# Mutating a minibinder against a bacterial cyclophilin-like domain

A tyrosine in a loop of the target, a bacterial cyclophilin-like domain-containing protein, meets two helices of a 94-residue minibinder, offering both a ring to pack against and a partner for hydrogen bonds. All structures and binding effects described here are computed, not measured in a laboratory.

Target sequence: MNTRPLIALLLATLIGYLHVSQAEAETAKEHPMNITVQIDRQHFTLTLNDSPAARAFVNRLPLTLDMAELNGNEKYADLAEALPENPVRPGHLRAGDLMLYGDKTLVLFYSRFDSGYRYTPLGRVDNPVGLAHAVGNQSVRIHFAVK

Starting binder: DSAAARELYAVNYAGEDELKRLLAEGKISEAKHDAGMDMARTQLFKKKAEIDEVEEEERRHGDRRRHRRRARAIVAEFLLIVSQIIPYILSLPQ

That tyrosine is target Y117. The site also includes target L70, Y76 and Y101 on strands, and R89 and R118 in loops. Each trial mutates the parent, meaning the best binder so far.

## Trial 1: Y13N, K48E, A49L

With Y13N, K48E and A49L, the binder is predicted to hold the target more loosely, so the parent stays. In the parent, Y13 on helix 1 hydrogen-bonds to target N71. On helix 2, K48 bonds to the backbone of target E69, and A49 grazes target Y76. The variant cannot be placed reliably. Repulsion between E48 and target E69 is plausible but not isolated.

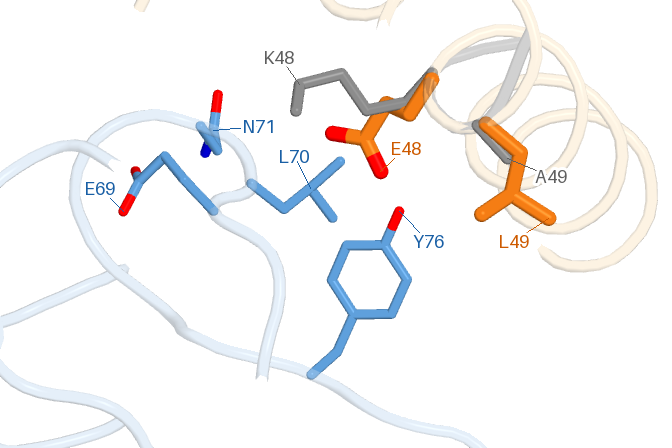
K48E and A49L overlaid on the parent's pose, with old side chains gray, new ones orange, and target E69, L70 and Y76 blue. Only one of the repeated predictions is pictured each time, with dashes for its possible hydrogen bonds; only those that persist from model to model count as bonds in the text.

## Trial 2: R41K, A49G

Relative to the parent, R41K and A49G raise predicted affinity, and both are carried forward. On helix 2, K41 keeps arginine's salt bridge to target E74 and its packing against target Y101 and Y117, but loses a hydrogen bond to target Y119. G49, like alanine, only grazes target Y76. These contacts do not explain the gain.

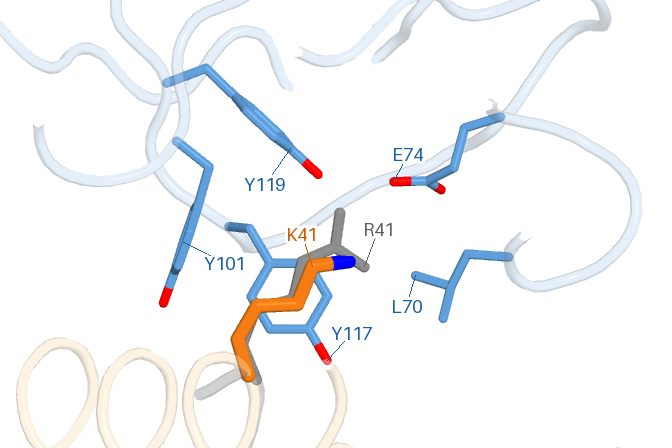
R41K among target E74, Y101, Y117 and Y119.

## Trial 3: D1S

The mutation D1S helps modelled binding and is kept. The aspartate at the binder's N-terminus lies near target E69, another negative charge, whereas the neutral serine just brushes target N137. Relief of repulsion is the likely benefit.

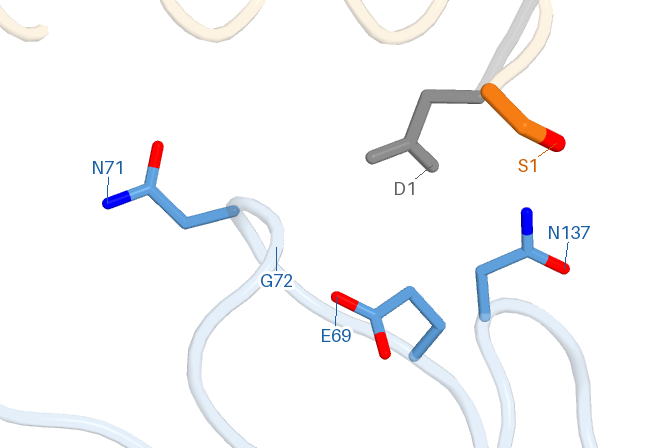
D1S near target E69 and N137.

## Trial 4: D34S, D52F

A binder carrying D34S and D52F is expected to bind far more loosely, and the parent stands. On helix 2, D34 forms a salt bridge with target R89 and rests against target R118, while D52 skims target A68 and Y76. No dependable pose emerges. Removing an acid beside two arginines may be costly, though the bulky phenylalanine could also contribute.

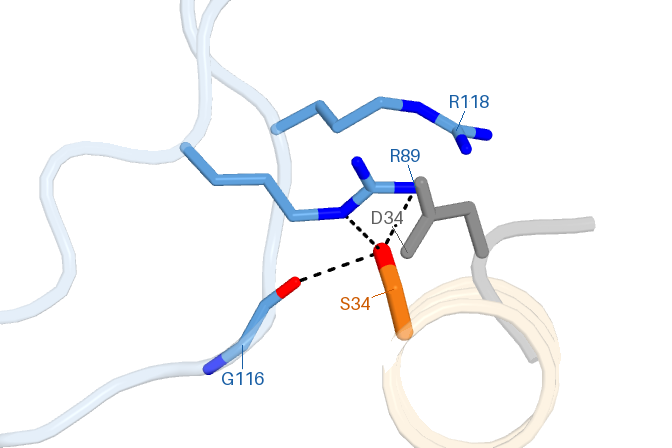
D34S beside target R89 and R118.

## Trial 5: D34K, M37F, F45Y

Against the parent, D34K, M37F and F45Y sharply lower computed affinity and are discarded. All lie on helix 2, where M37 covers target G116 and Y117, and F45 nestles among target L70, Y76, Y101 and T105. The variant's placement is uncertain. K34 might repel the target's arginines, and either enlarged side chain might fit poorly.

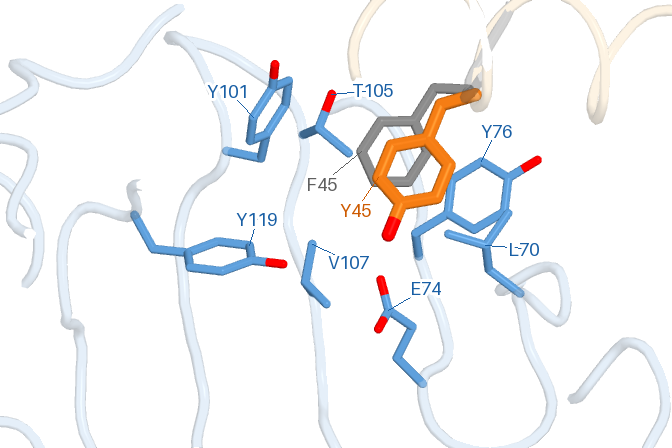
F45Y overlaid on the parent's pose, among target L70, Y76, Y101 and T105.

## Trial 6: E16D, E30F

The pair E16D and E30F greatly hurts predicted binding, leaving the parent in place. On helix 1, D16 preserves the hydrogen bond and packing with target Y117. On helix 2, F30 trades a salt bridge to target R89 for a glancing contact. A hydrophobic ring may suit this charged patch poorly, but the two mutations' effects cannot be separated.

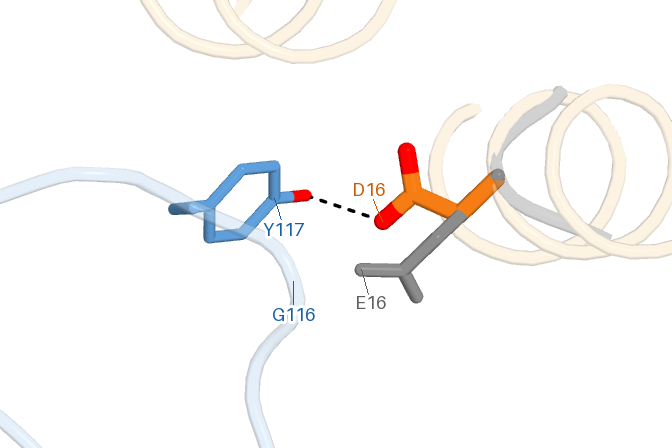
E16D beside target G116 and Y117.

## Trial 7: E16R, F45Y, K48M

With E16R, F45Y and K48M, modelled binding is much looser, and none is kept. The variant has no trustworthy pose, so explanations rest on the parent. R16 reverses a charge beside target Y117, Y45 adds a hydroxyl within a packed cluster, and M48 lacks the amine that bonds to the backbone of target E69. Any of these could matter.

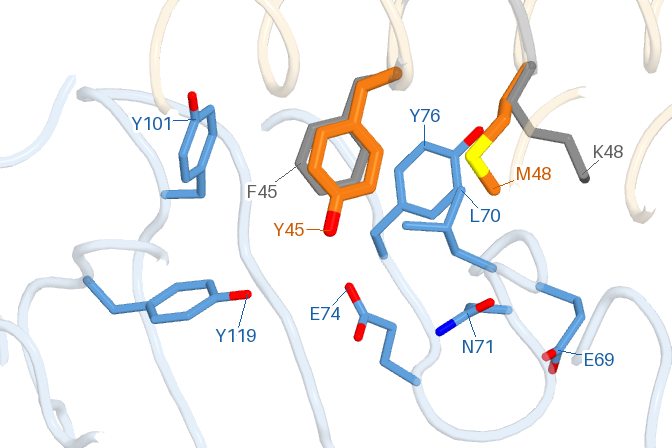
F45Y and K48M overlaid on the parent's pose, near target E69, L70, Y76 and Y101.

## Trial 8: A40L, T42Q, L44Q

With the parent as baseline, A40L, T42Q and L44Q raise predicted affinity, and all three helix 2 mutations are adopted. L40 now just reaches target Y117, and Q44 lies against target L70 as leucine did. Q42 gives up threonine's hydrogen bonds to target Y101, while binder D38 bonds to that tyrosine through its side chain instead of its backbone. Binder Y9 loses its packing with target L70 and its bond to target N71. No single cause of the gain stands out.

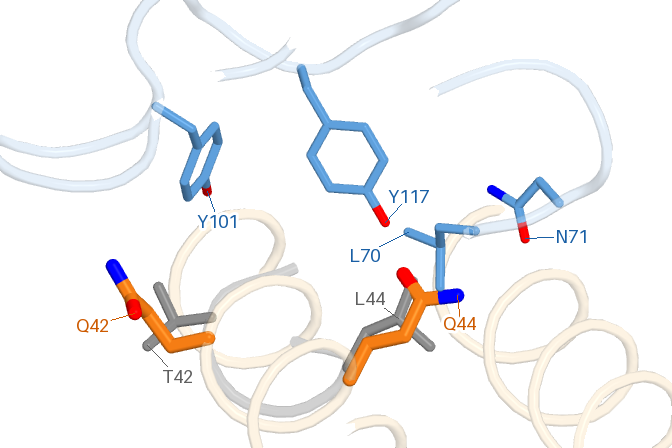
L44Q and T42Q near target L70, N71 and Y101.

## Trial 9: Y9F, E16A, D34E

Together, Y9F, E16A and D34E help computed binding and define the new parent. On helix 1, F9 still leans on target N71, while A16 loses the hydrogen bond and most contact with target Y117. E34 packs against target R118 without aspartate's salt bridges to target R89 and R118. The contacts leave the gain unexplained, but suggest that those polar bonds are dispensable here.

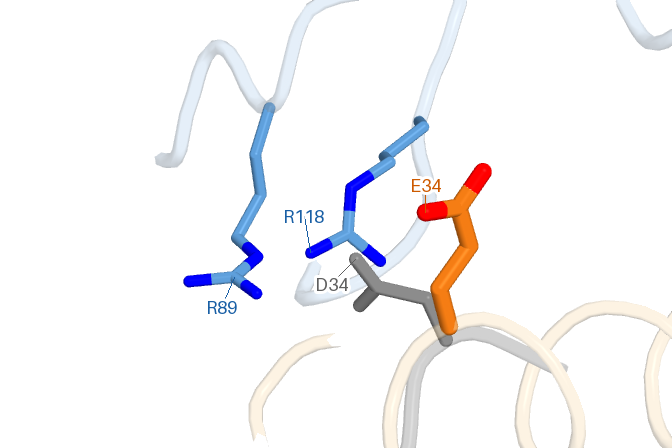
D34E beside target R89 and R118.

## Trial 10: F9K, K48R

The binder with F9K and K48R is predicted to bind far more loosely, so the parent stays. K9 keeps contact with target N71 and adds a hydrogen bond to its backbone. R48 lies against target E69 and L70, but loses lysine's bond to the target E69 backbone and its packing with target Y76. Those losses, or removal of the ring at position 9, may outweigh the new contacts, which include binder Y13 against target F113.

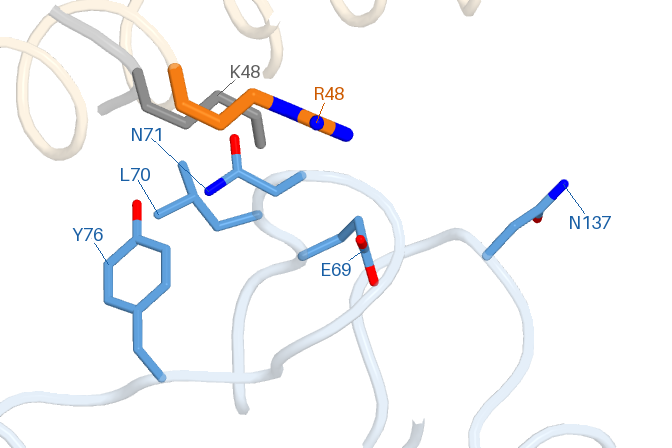
K48R near target E69, L70 and Y76.

## Trial 11: E30D

Compared with the parent, E30D leaves predicted affinity about level and is not adopted. E30 forms salt bridges with target R89 and R118, whereas aspartate, one methylene shorter, makes no lasting contact. These bridges apparently add little, perhaps because water competes for the charges. Their loss alone is therefore unlikely to explain trial 6.

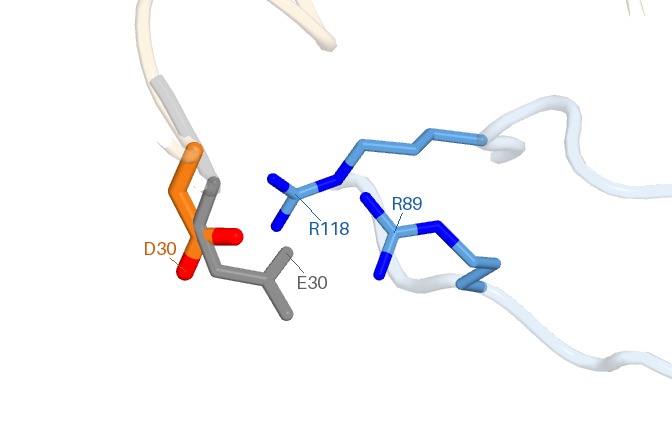
E30D with target R89 and R118.

## Trial 12: F9Y, Q42D

The combination of F9Y and Q42D badly hurts modelled binding and is dropped. Y9 packs against target N71 as phenylalanine does. D42 gains a hydrogen bond to target Y101, while binder D38 loses its own and pairs with target R118. Binder E30 also loses its bridge to target R89. The added acid may unsettle this polar network, though F9Y could share responsibility.

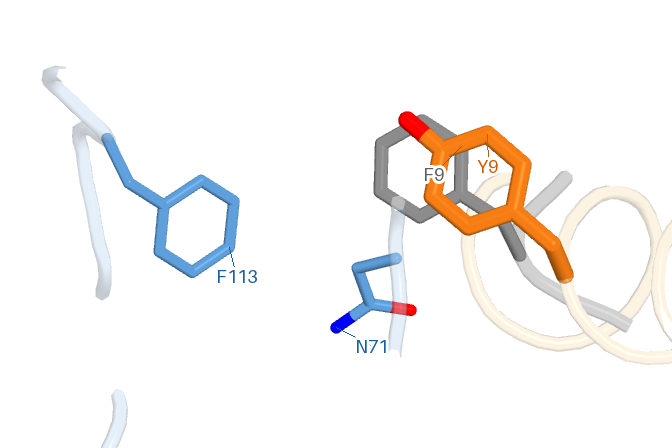
F9Y near target N71 and F113.

## Trial 13: F9Y, L23Y, F45Y

With F9Y, L23Y and F45Y, the binder is expected to bind more loosely, and the parent is retained. On helix 1, Y9 stays against target N71, and Y23 loses leucine's faint contact with target R89. Y45 keeps phenylalanine's packing partners and adds a hydrogen bond to target E74. Stripping water from that hydroxyl may cost more than the bond returns, but the mutation is not tested alone.

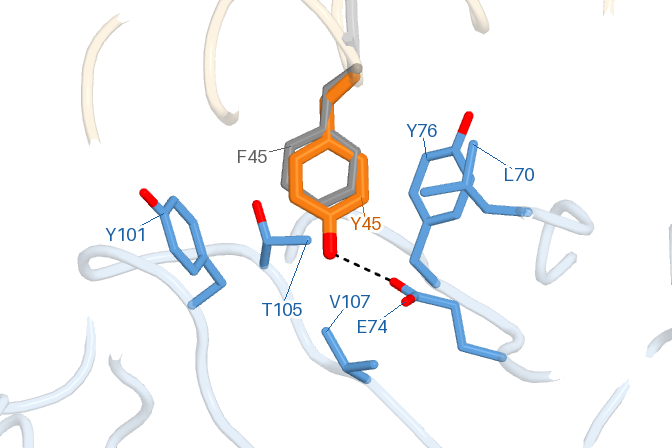
F45Y among target L70, E74, Y76 and Y101.

## Trial 14: F9N, K41I

Relative to the parent, F9N and K41I greatly lower computed affinity, and neither is kept. In the parent, F9 rests on target N71, and K41 lies along target Y101 and Y117. The variant cannot be positioned with confidence. Asparagine offers less packing surface than a ring, and branched isoleucine lacks lysine's reach and charge, so either might be responsible.

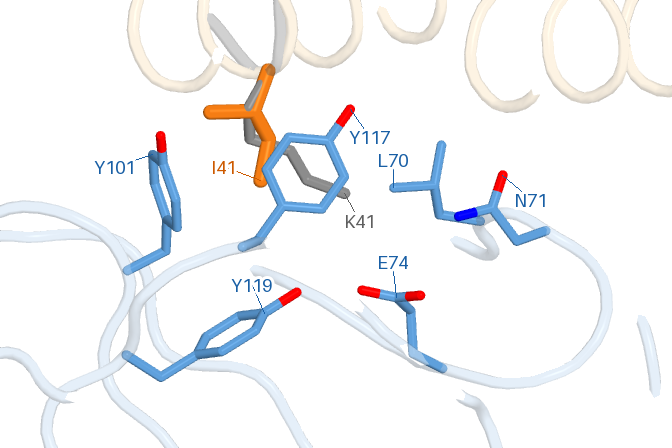
K41I overlaid on the parent's pose, near target E74, Y101 and Y117.

## Trial 15: F9Y, K41L, Q44V

The set F9Y, K41L and Q44V severely hurts predicted binding, so the parent is unchanged. Y9 restores a hydroxyl, L41 removes the charge beside target Y101 and Y117, and V44 cannot reproduce the hydrogen bond that Q44 makes to target N71 in the parent. Purely hydrophobic side chains may be inadequate at 41 and 44, but without a reliable pose this remains tentative.

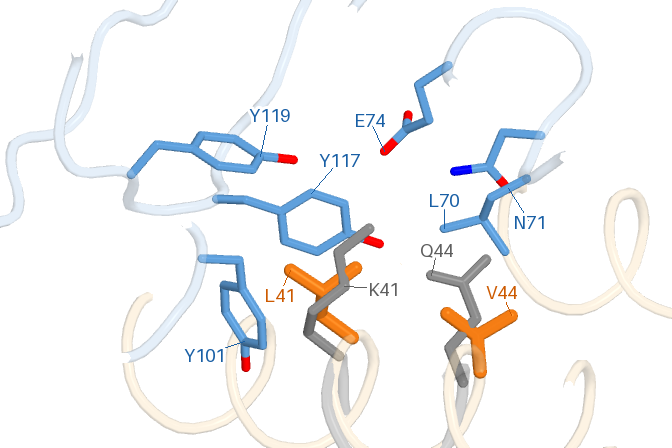
K41L and Q44V near target L70, N71, Y101 and Y117.

## What this target wants from a binder

The best design comes from trial 9 and is predicted to bind far better than the start. It carries D1S, Y9F, E16A, D34E, A40L, R41K, T42Q, L44Q and A49G.

Final binder: SSAAARELFAVNYAGADELKRLLAEGKISEAKHEAGMDMLKQQQFKKKGEIDEVEEEERRHGDRRRHRRRARAIVAEFLLIVSQIIPYILSLPQ

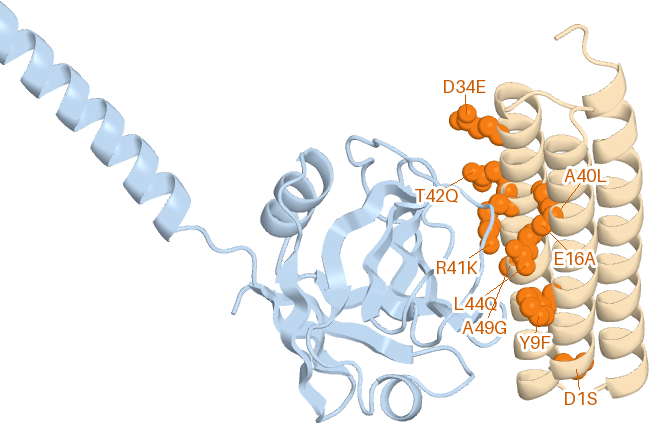
The final complex, with the target pale blue, the binder pale orange, and side chains that differ from the start as orange spheres.

In this confidently modelled interface, binder helix 2 does most of the work. The predictions favor phenylalanine at 45 among target L70, Y76, Y101 and T105, and methionine at 37 over target G116 and Y117. Nearby, they favor flexible side chains with polar tips: K41 against target Y101 and Y117, Q44 across target L70 and N71, and K48 reaching the backbone of target E69. Binder D38 bonds to target Y101, while E34 and H33 meet the target's arginines, and the salt bridges from E30 appear optional. Helix 1 adds F9 against target N71 and N12 bonded to target Y117.

The predictions disfavor an acid at binder position 1, near target E69. They also disfavor combinations containing tyrosine at 45, aliphatic residues at 41, aspartate at 42, phenylalanine at 30, loss of the acid at 34, or replacement of F9 or K48. Because those mutations always come with others, each individual preference remains an inference.